The binder covers the strands near the N-terminus of a bacterial HicB family protein, along with parts of the neighboring helices and loops. This surface mixes aromatic, aliphatic and charged side chains.

Target sequence: MTYGILFEKAETAELSPGSYYAHVPALALTTHGEGIEGARAAAEDLIKLWLSEKRAAGEAIGIRVFF

Starting minibinder, 93 residues: SVKTVKRKEIRAFINLVVDVKAEKISDDVRRVELIFKDGSTVRFKLHSDGSVIDIEGDNAEYVKLAERALKYYFDDDLEMYFFDADEFQVNSQ

All structures and binding effects here are computed, and only experiments could confirm them. Each round makes one or more substitutions in the parent, the best design so far.

## Round 1: D76E

Q: The starting design has no reliable placement on the target. What does D76E, which lengthens an acidic side chain in a binder loop, do?

A: It is predicted to be beneficial and is carried forward. The binder can now be placed, but its Glu76 makes no consistent contact with the target, so the contacts do not explain the gain.

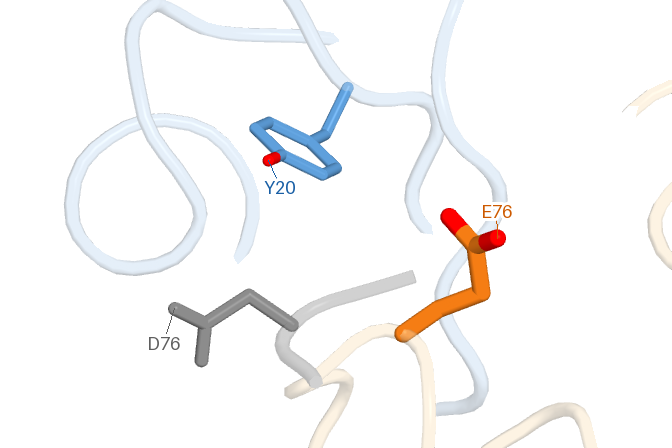
D76E near target Tyr20, with the old side chain gray, the new one orange and the target's residues blue. Dashes in these pictures mark polar contacts in a single prediction; a bond that most other predictions lack is treated as absent in the text.

## Round 2: M80V

Q: M80V puts a shorter, branched side chain in binder strand 5. How does it fare?

A: It is expected to hurt and is dropped. Binder Met80 rests against target Leu6, whereas the valine variant has no dependable binding position. Valine generally suits strands, but it may lack the reach and flexibility needed here.

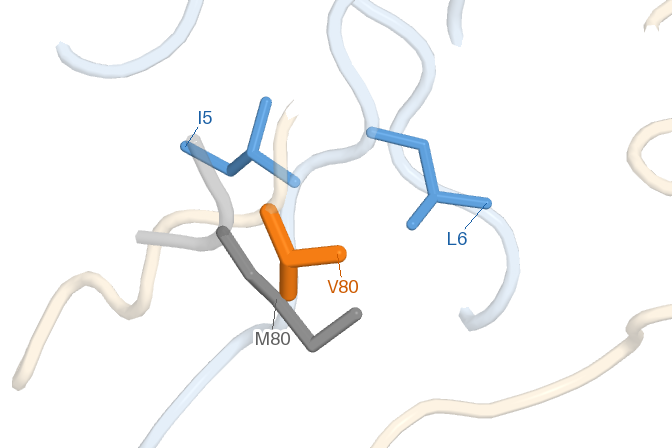
M80V with target Ile5 and Leu6.

## Round 3: E79K

Q: What follows from E79K, a charge reversal in the same strand?

A: The predicted effect is positive, and Lys79 joins the parent. Binder Glu79 only grazes target Ile5, Phe7 and Ile36. Lysine lies against Phe7 and Ile36, and its backbone hydrogen-bonds to that of Phe7, although binder Tyr81 loses its packing against Ile5. Lysine's long hydrocarbon stem may suit this nonpolar patch and help the strands pair.

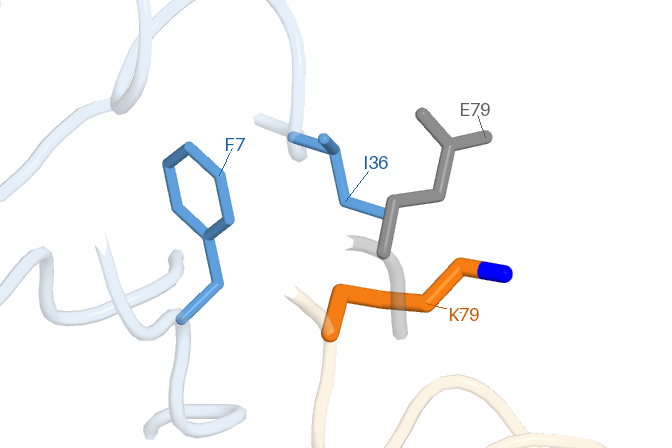
E79K with target Phe7 and Ile36.

## Round 4: Y81P

Q: Y81P exchanges an aromatic residue in strand 5 for proline. What is the effect?

A: It is predicted to be strongly deleterious, so the parent stands. Binder Tyr81 forms a backbone hydrogen bond with target Ile5 and leans on Phe7 and Arg40. Proline has neither an amide hydrogen nor an aromatic ring, which probably explains why the variant cannot be placed reliably.

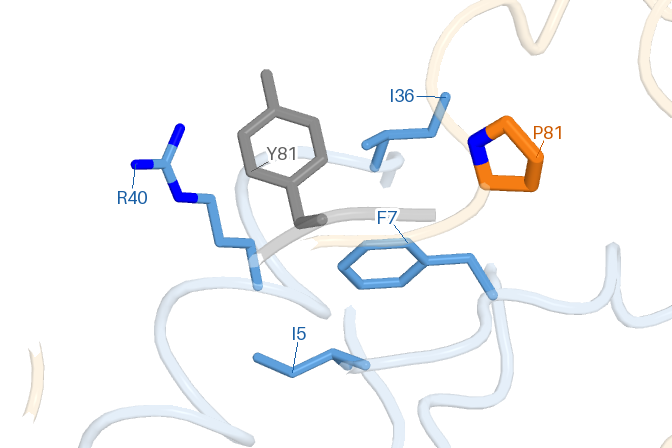
Y81P laid onto the parent's pose, with target Ile5, Phe7, Ile36 and Arg40.

## Round 5: K79R, D86I and Q89L

Q: K79R keeps a positive charge in strand 5, while D86I and Q89L make helix 3 more hydrophobic. How does the combination do?

A: It is predicted to weaken binding greatly and is discarded. In the parent, Lys79 engages target Phe7 and Ile36, binder Asp86 hydrogen-bonds to the backbone of target Met1, and binder Gln89 brushes target Arg55. The variant has no clear binding mode, and no single substitution can be blamed.

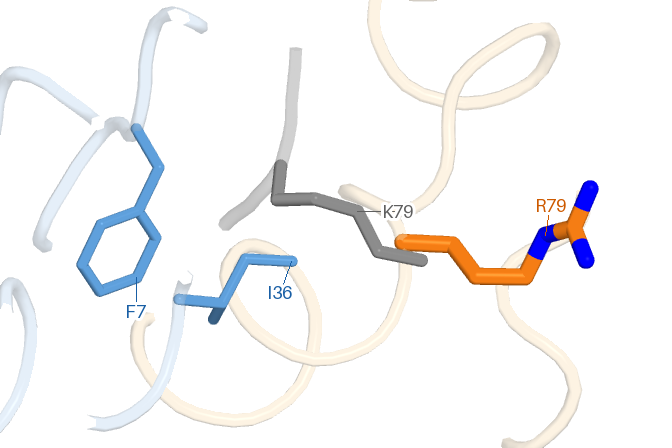
K79R laid onto the parent's pose, with target Phe7 and Ile36.

## Round 6: I14S

Q: What happens when I14S places a small polar residue in helix 1?

A: The predicted effect is strongly negative, and Ile14 stays. This binder residue sits against target Glu8 and His23, and with serine the binder's placement becomes uncertain. Isoleucine's bulk probably covers the nonpolar parts of those side chains in a way serine cannot.

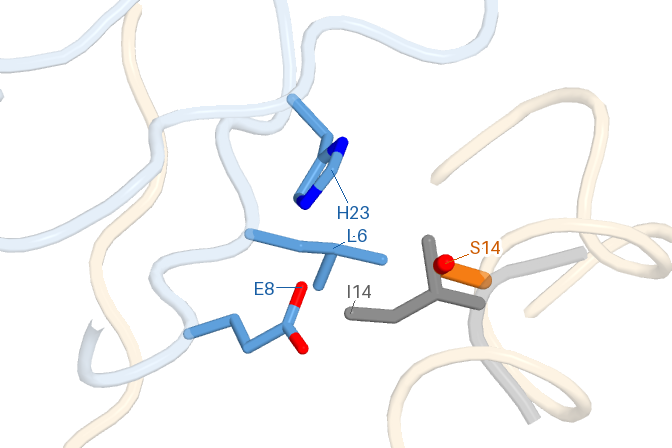
I14S laid onto the parent's pose, with target Leu6, Glu8 and His23.

## Round 7: F88R

Q: F88R trades an aromatic ring in helix 3 for a positive charge. Does it help or hurt?

A: It is expected to help, and Arg88 enters the parent. Binder Phe88 touches target Lys48, while arginine makes no lasting contact with the target. Losing a contact does not explain the gain, though a polar residue may be comfortable here in this parent.

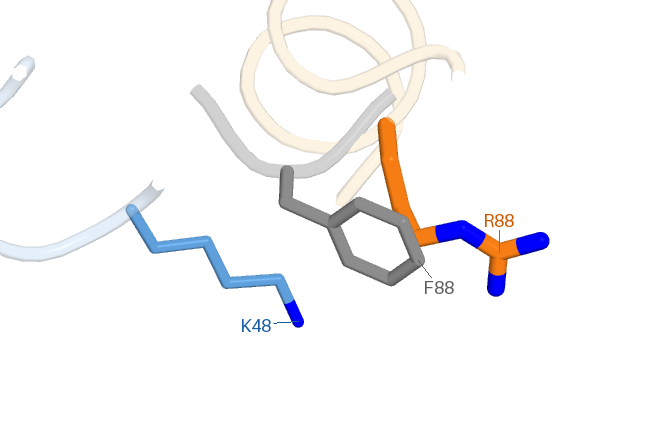
F88R with target Lys48.

## Round 8: F13W, I14V and E76L

Q: F13W and I14V resize neighbors in helix 1, and E76L makes a loop residue nonpolar. What results?

A: The set is predicted to be highly deleterious and is not kept. In the parent, Phe13 skims target Leu6 and binder Ile14 meets target Glu8 and His23. Binder Glu76 by now lies against target Ile36 and hydrogen-bonds through its own backbone to target Tyr20. The variant cannot be positioned with confidence, and the three effects cannot be separated.

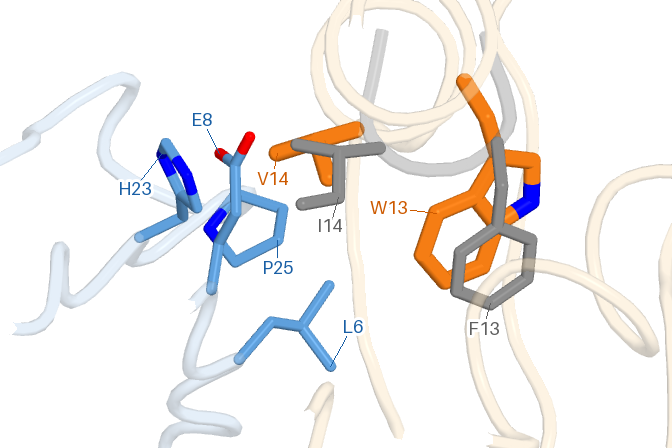
I14V and F13W with target Leu6, Glu8, His23 and Pro25.

## Round 9: E76F

Q: How does E76F, which brings an aromatic ring into that loop, fare alone?

A: It is expected to hurt badly, so Glu76 remains. The parent's contacts with target Tyr20 and Ile36 give way to an ill-defined complex. Although Ile36 is hydrophobic, the loop may need a flexible side chain with a tip that is at home in water.

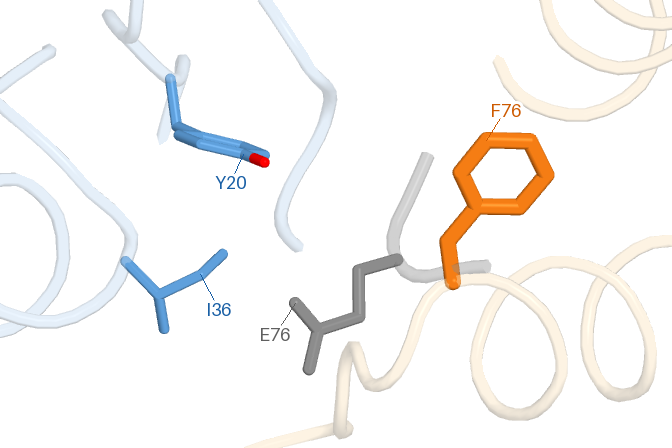
E76F with target Tyr20 and Ile36.

## Round 10: F82Y

Q: F82Y adds a hydroxyl to a ring in strand 5. What does that do?

A: It is predicted to weaken binding sharply and is rejected. Either ring lies over target Gly4, but in the variant binder Tyr81 loses the hydrogen bond it now makes to target Arg40. Glycine leaves room for a flat ring, and the hydroxyl may shift that fit enough to disturb the neighboring residue.

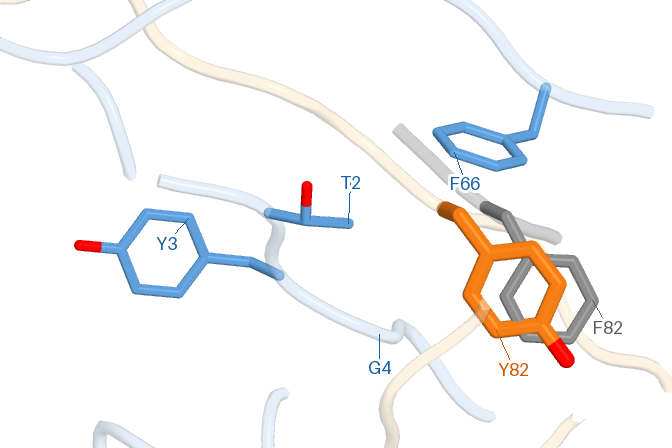
F82Y with target Thr2, Tyr3, Gly4 and Phe66.

## Round 11: M80V, F83G and R88F

Q: M80V and F83G shrink side chains in strand 5, while R88F returns a ring to helix 3. What is their joint effect?

A: The predicted effect is very negative, and the parent is unchanged. Binder Met80 normally contacts target Leu6, and binder Phe83 pairs with the backbone of target Tyr3 while covering Glu44, Ile47 and Lys48. Binder Arg88 has no regular partner. The variant lacks a trustworthy placement. M80V is a suspect, given round 2, but is not isolated here.

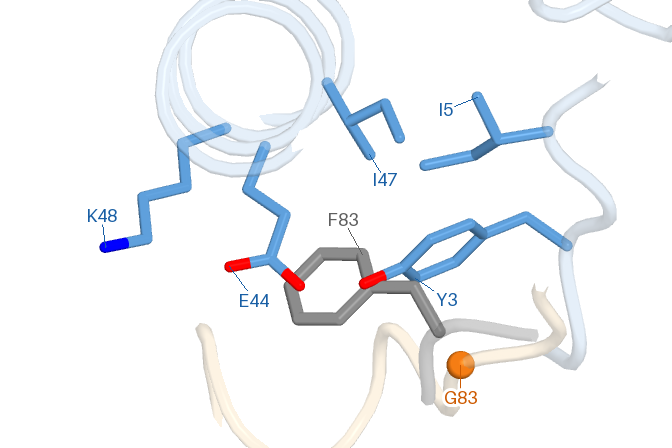
F83G with target Tyr3, Ile5, Glu44, Ile47 and Lys48.

## Round 12: F82I

Q: What if F82I replaces a strand 5 ring with a branched aliphatic side chain?

A: This is expected to hurt severely and is set aside. Binder Phe82 covers target Gly4, whereas isoleucine leaves the binding mode unresolved. Together with round 10, this suggests that phenylalanine's shape matters as well as its hydrophobicity.

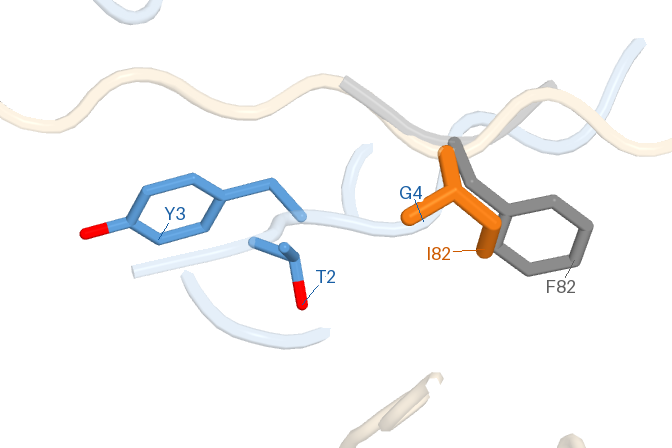
F82I with target Thr2, Tyr3 and Gly4.

## Round 13: I10H

Q: I10H introduces a polar ring into helix 1. How does the design respond?

A: The substitution is predicted to be strongly deleterious, and Ile10 is retained. Both residues contact target Glu8, but the interface rearranges. Binder Arg7, Val20 and Tyr73 gain contacts with target Glu11, Gly4 and Phe7, respectively. Meanwhile, binder Lys6 loses its salt bridge to Glu11, and binder Val18 and Glu76 lose hydrogen bonds to target Ala26 and Tyr20. These polar losses seem to outweigh the gains.

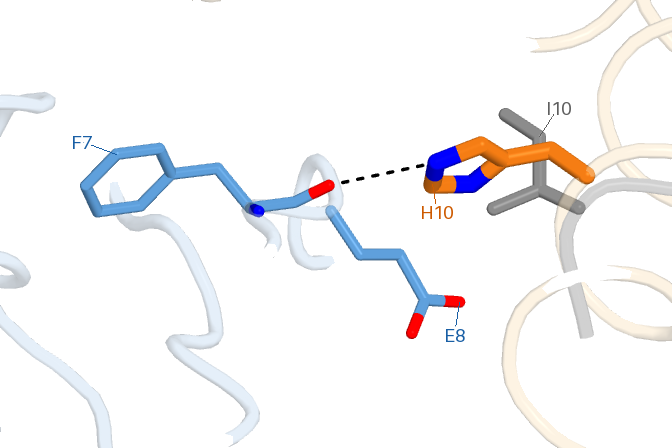
I10H with target Phe7 and Glu8.

## Round 14: F83G

Q: What does F83G, removing a strand 5 side chain, do by itself?

A: The predicted effect is negative, so the parent keeps Phe83. Glycine preserves the backbone bond to target Tyr3 but gives up the packing against Glu44, Ile47 and Lys48. Binder Tyr81 settles against target Tyr3 and Ile5 yet loses its hydrogen bond to Arg40, and binder Val18 loses its bond to target Ala26. Uncovering the target helix is a plausible cost.

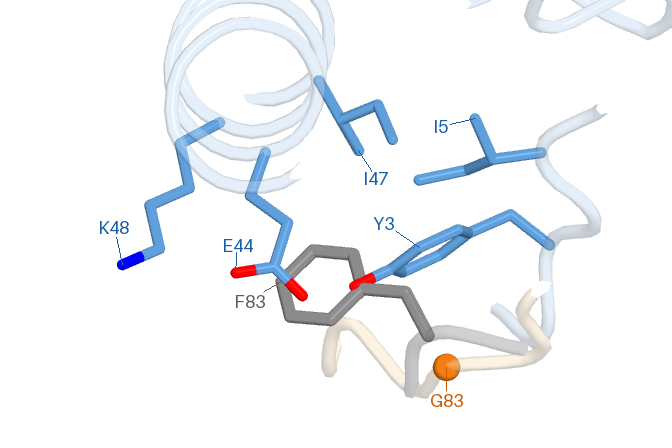
F83G with target Tyr3, Ile5, Glu44, Ile47 and Lys48.

## Round 15: Y81Q

Q: Y81Q swaps a strand 5 ring for a flexible amide. What is the outcome?

A: It is predicted to weaken binding greatly and is dropped. Glutamine keeps tyrosine's backbone bond to target Ile5, its contacts with Phe7 and Arg40, and its hydrogen bond to Arg40. Binder Phe82 gains contact with target Thr2, while binder Glu76 parts from target Ile36. These shifts hardly explain so large an effect, though a rigid ring may fill the site better.

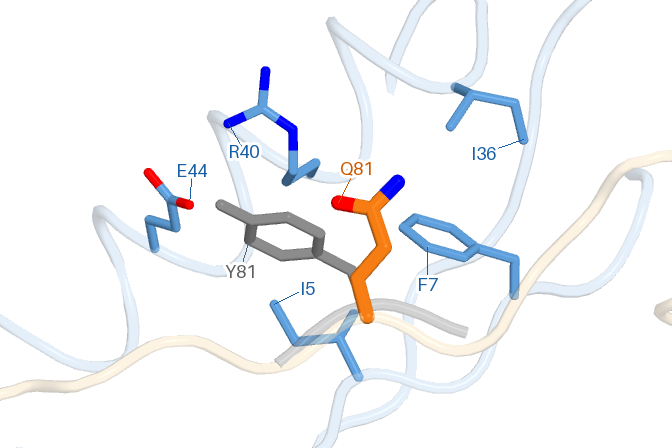
Y81Q with target Ile5, Phe7, Ile36, Arg40 and Glu44.

## Round 16: F74E, F83G and R88F

Q: F74E puts an acid in helix 2, alongside F83G in strand 5 and R88F in helix 3. How do they fare together?

A: They are predicted to strengthen binding, and all three are carried forward. Binder Gly83 keeps the backbone bond to target Tyr3, while binder Phe88 nestles against Tyr3, Glu44, Ile47 and Lys48, taking over the patch that Phe83 vacates. Binder Val20 gains contact with target Gly4, and binder Tyr81 gains packing against target Tyr3 and Ile5 but loses its hydrogen bond to Arg40.

Removing one ring appears to make room for the other. Neither residue at binder position 74 touches the target consistently, but F74E is not tested alone and may also contribute.

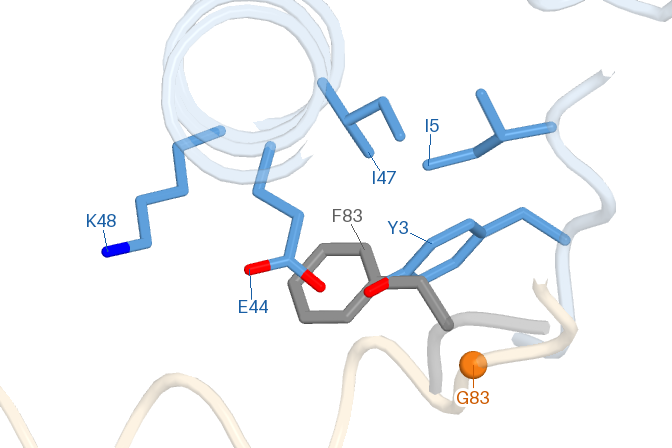
F83G with target Tyr3, Ile5, Glu44, Ile47 and Lys48.

## Round 17: K3R

Q: What comes of K3R, exchanging one basic residue for another in helix 1?

A: It is predicted to be roughly neutral, and the parent keeps Lys3. Either side chain only grazes target Glu11, so this position probably contributes little.

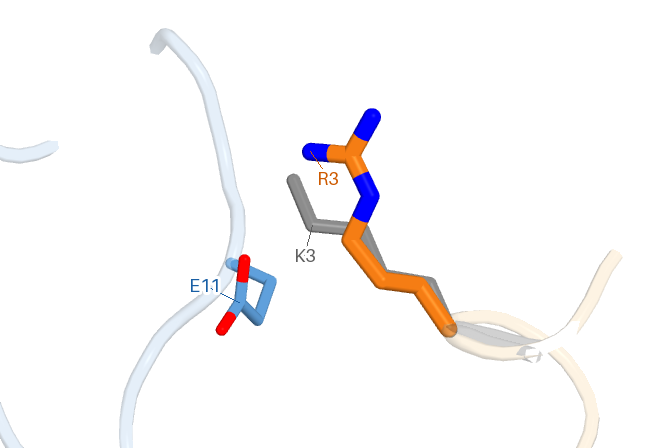
K3R with target Glu11.

## Round 18: M80Y

Q: M80Y places a larger, aromatic side chain in strand 5. Does it help or hurt?

A: It is expected to hurt greatly, and Met80 stays. Methionine fits against target Leu6, while the tyrosine variant has no convincing placement. Since valine also fares worse, the site seems to favor a long, slender side chain.

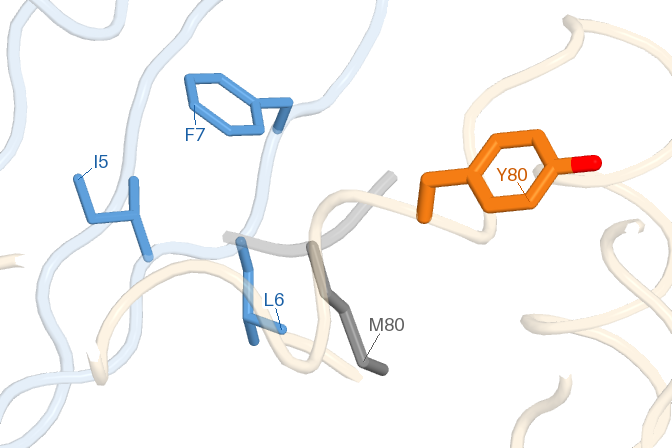
M80Y laid onto the parent's pose, with target Ile5, Leu6 and Phe7.

## What the target wants from a binder

The best design comes from round 16 and carries F74E, D76E, E79K and F83G, with position 88 back at its original phenylalanine. It is predicted to be far better than the start, and its interface is modelled with confidence.

Final sequence: SVKTVKRKEIRAFINLVVDVKAEKISDDVRRVELIFKDGSTVRFKLHSDGSVIDIEGDNAEYVKLAERALKYYEDEDLKMYFGDADEFQVNSQ

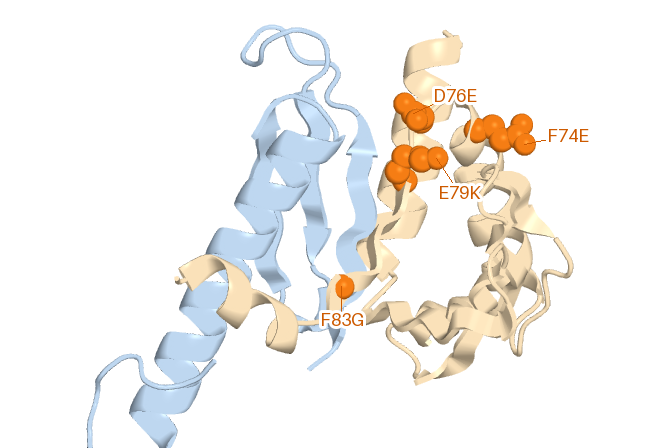
The final complex, with the target pale blue, the binder pale orange and the side chains that differ from the start as orange spheres.

The predictions favor a binder that pairs its backbone with the target's first strand and adjoining loop. Binder Asp77, Lys79, Tyr81, Gly83 and Ala85 bond to target Lys9, Phe7, Ile5, Tyr3 and Met1, respectively. Along this stretch, the preferred side chains are lysine at 79 against target Phe7 and Ile36, flexible methionine at 80 against Leu6, aromatic tyrosine at 81 by Phe7 and Arg40, and phenylalanine at 82 over Gly4. Glutamate does best among the residues tried at loop position 76.

The target's helical patch of Glu44, Ile47 and Lys48 appears to want an aromatic ring, supplied in the best design by binder Phe88 with glycine at 83. Binder helix 1 favors Ile10 and Ile14 against target Glu8, accompanied by salt bridges from binder Lys6 and Arg11 to target Glu11 and Glu8. Binder Val17 and Val20 add nonpolar cover around target Leu6, and binder Val18 bonds to the backbone of target Ala26.

The predictions argue against proline in the pairing strand, reshaping binder positions 80 to 82, polar replacements at 10 or 14, phenylalanine at 76, and removing the ring at 83 without another to take its place.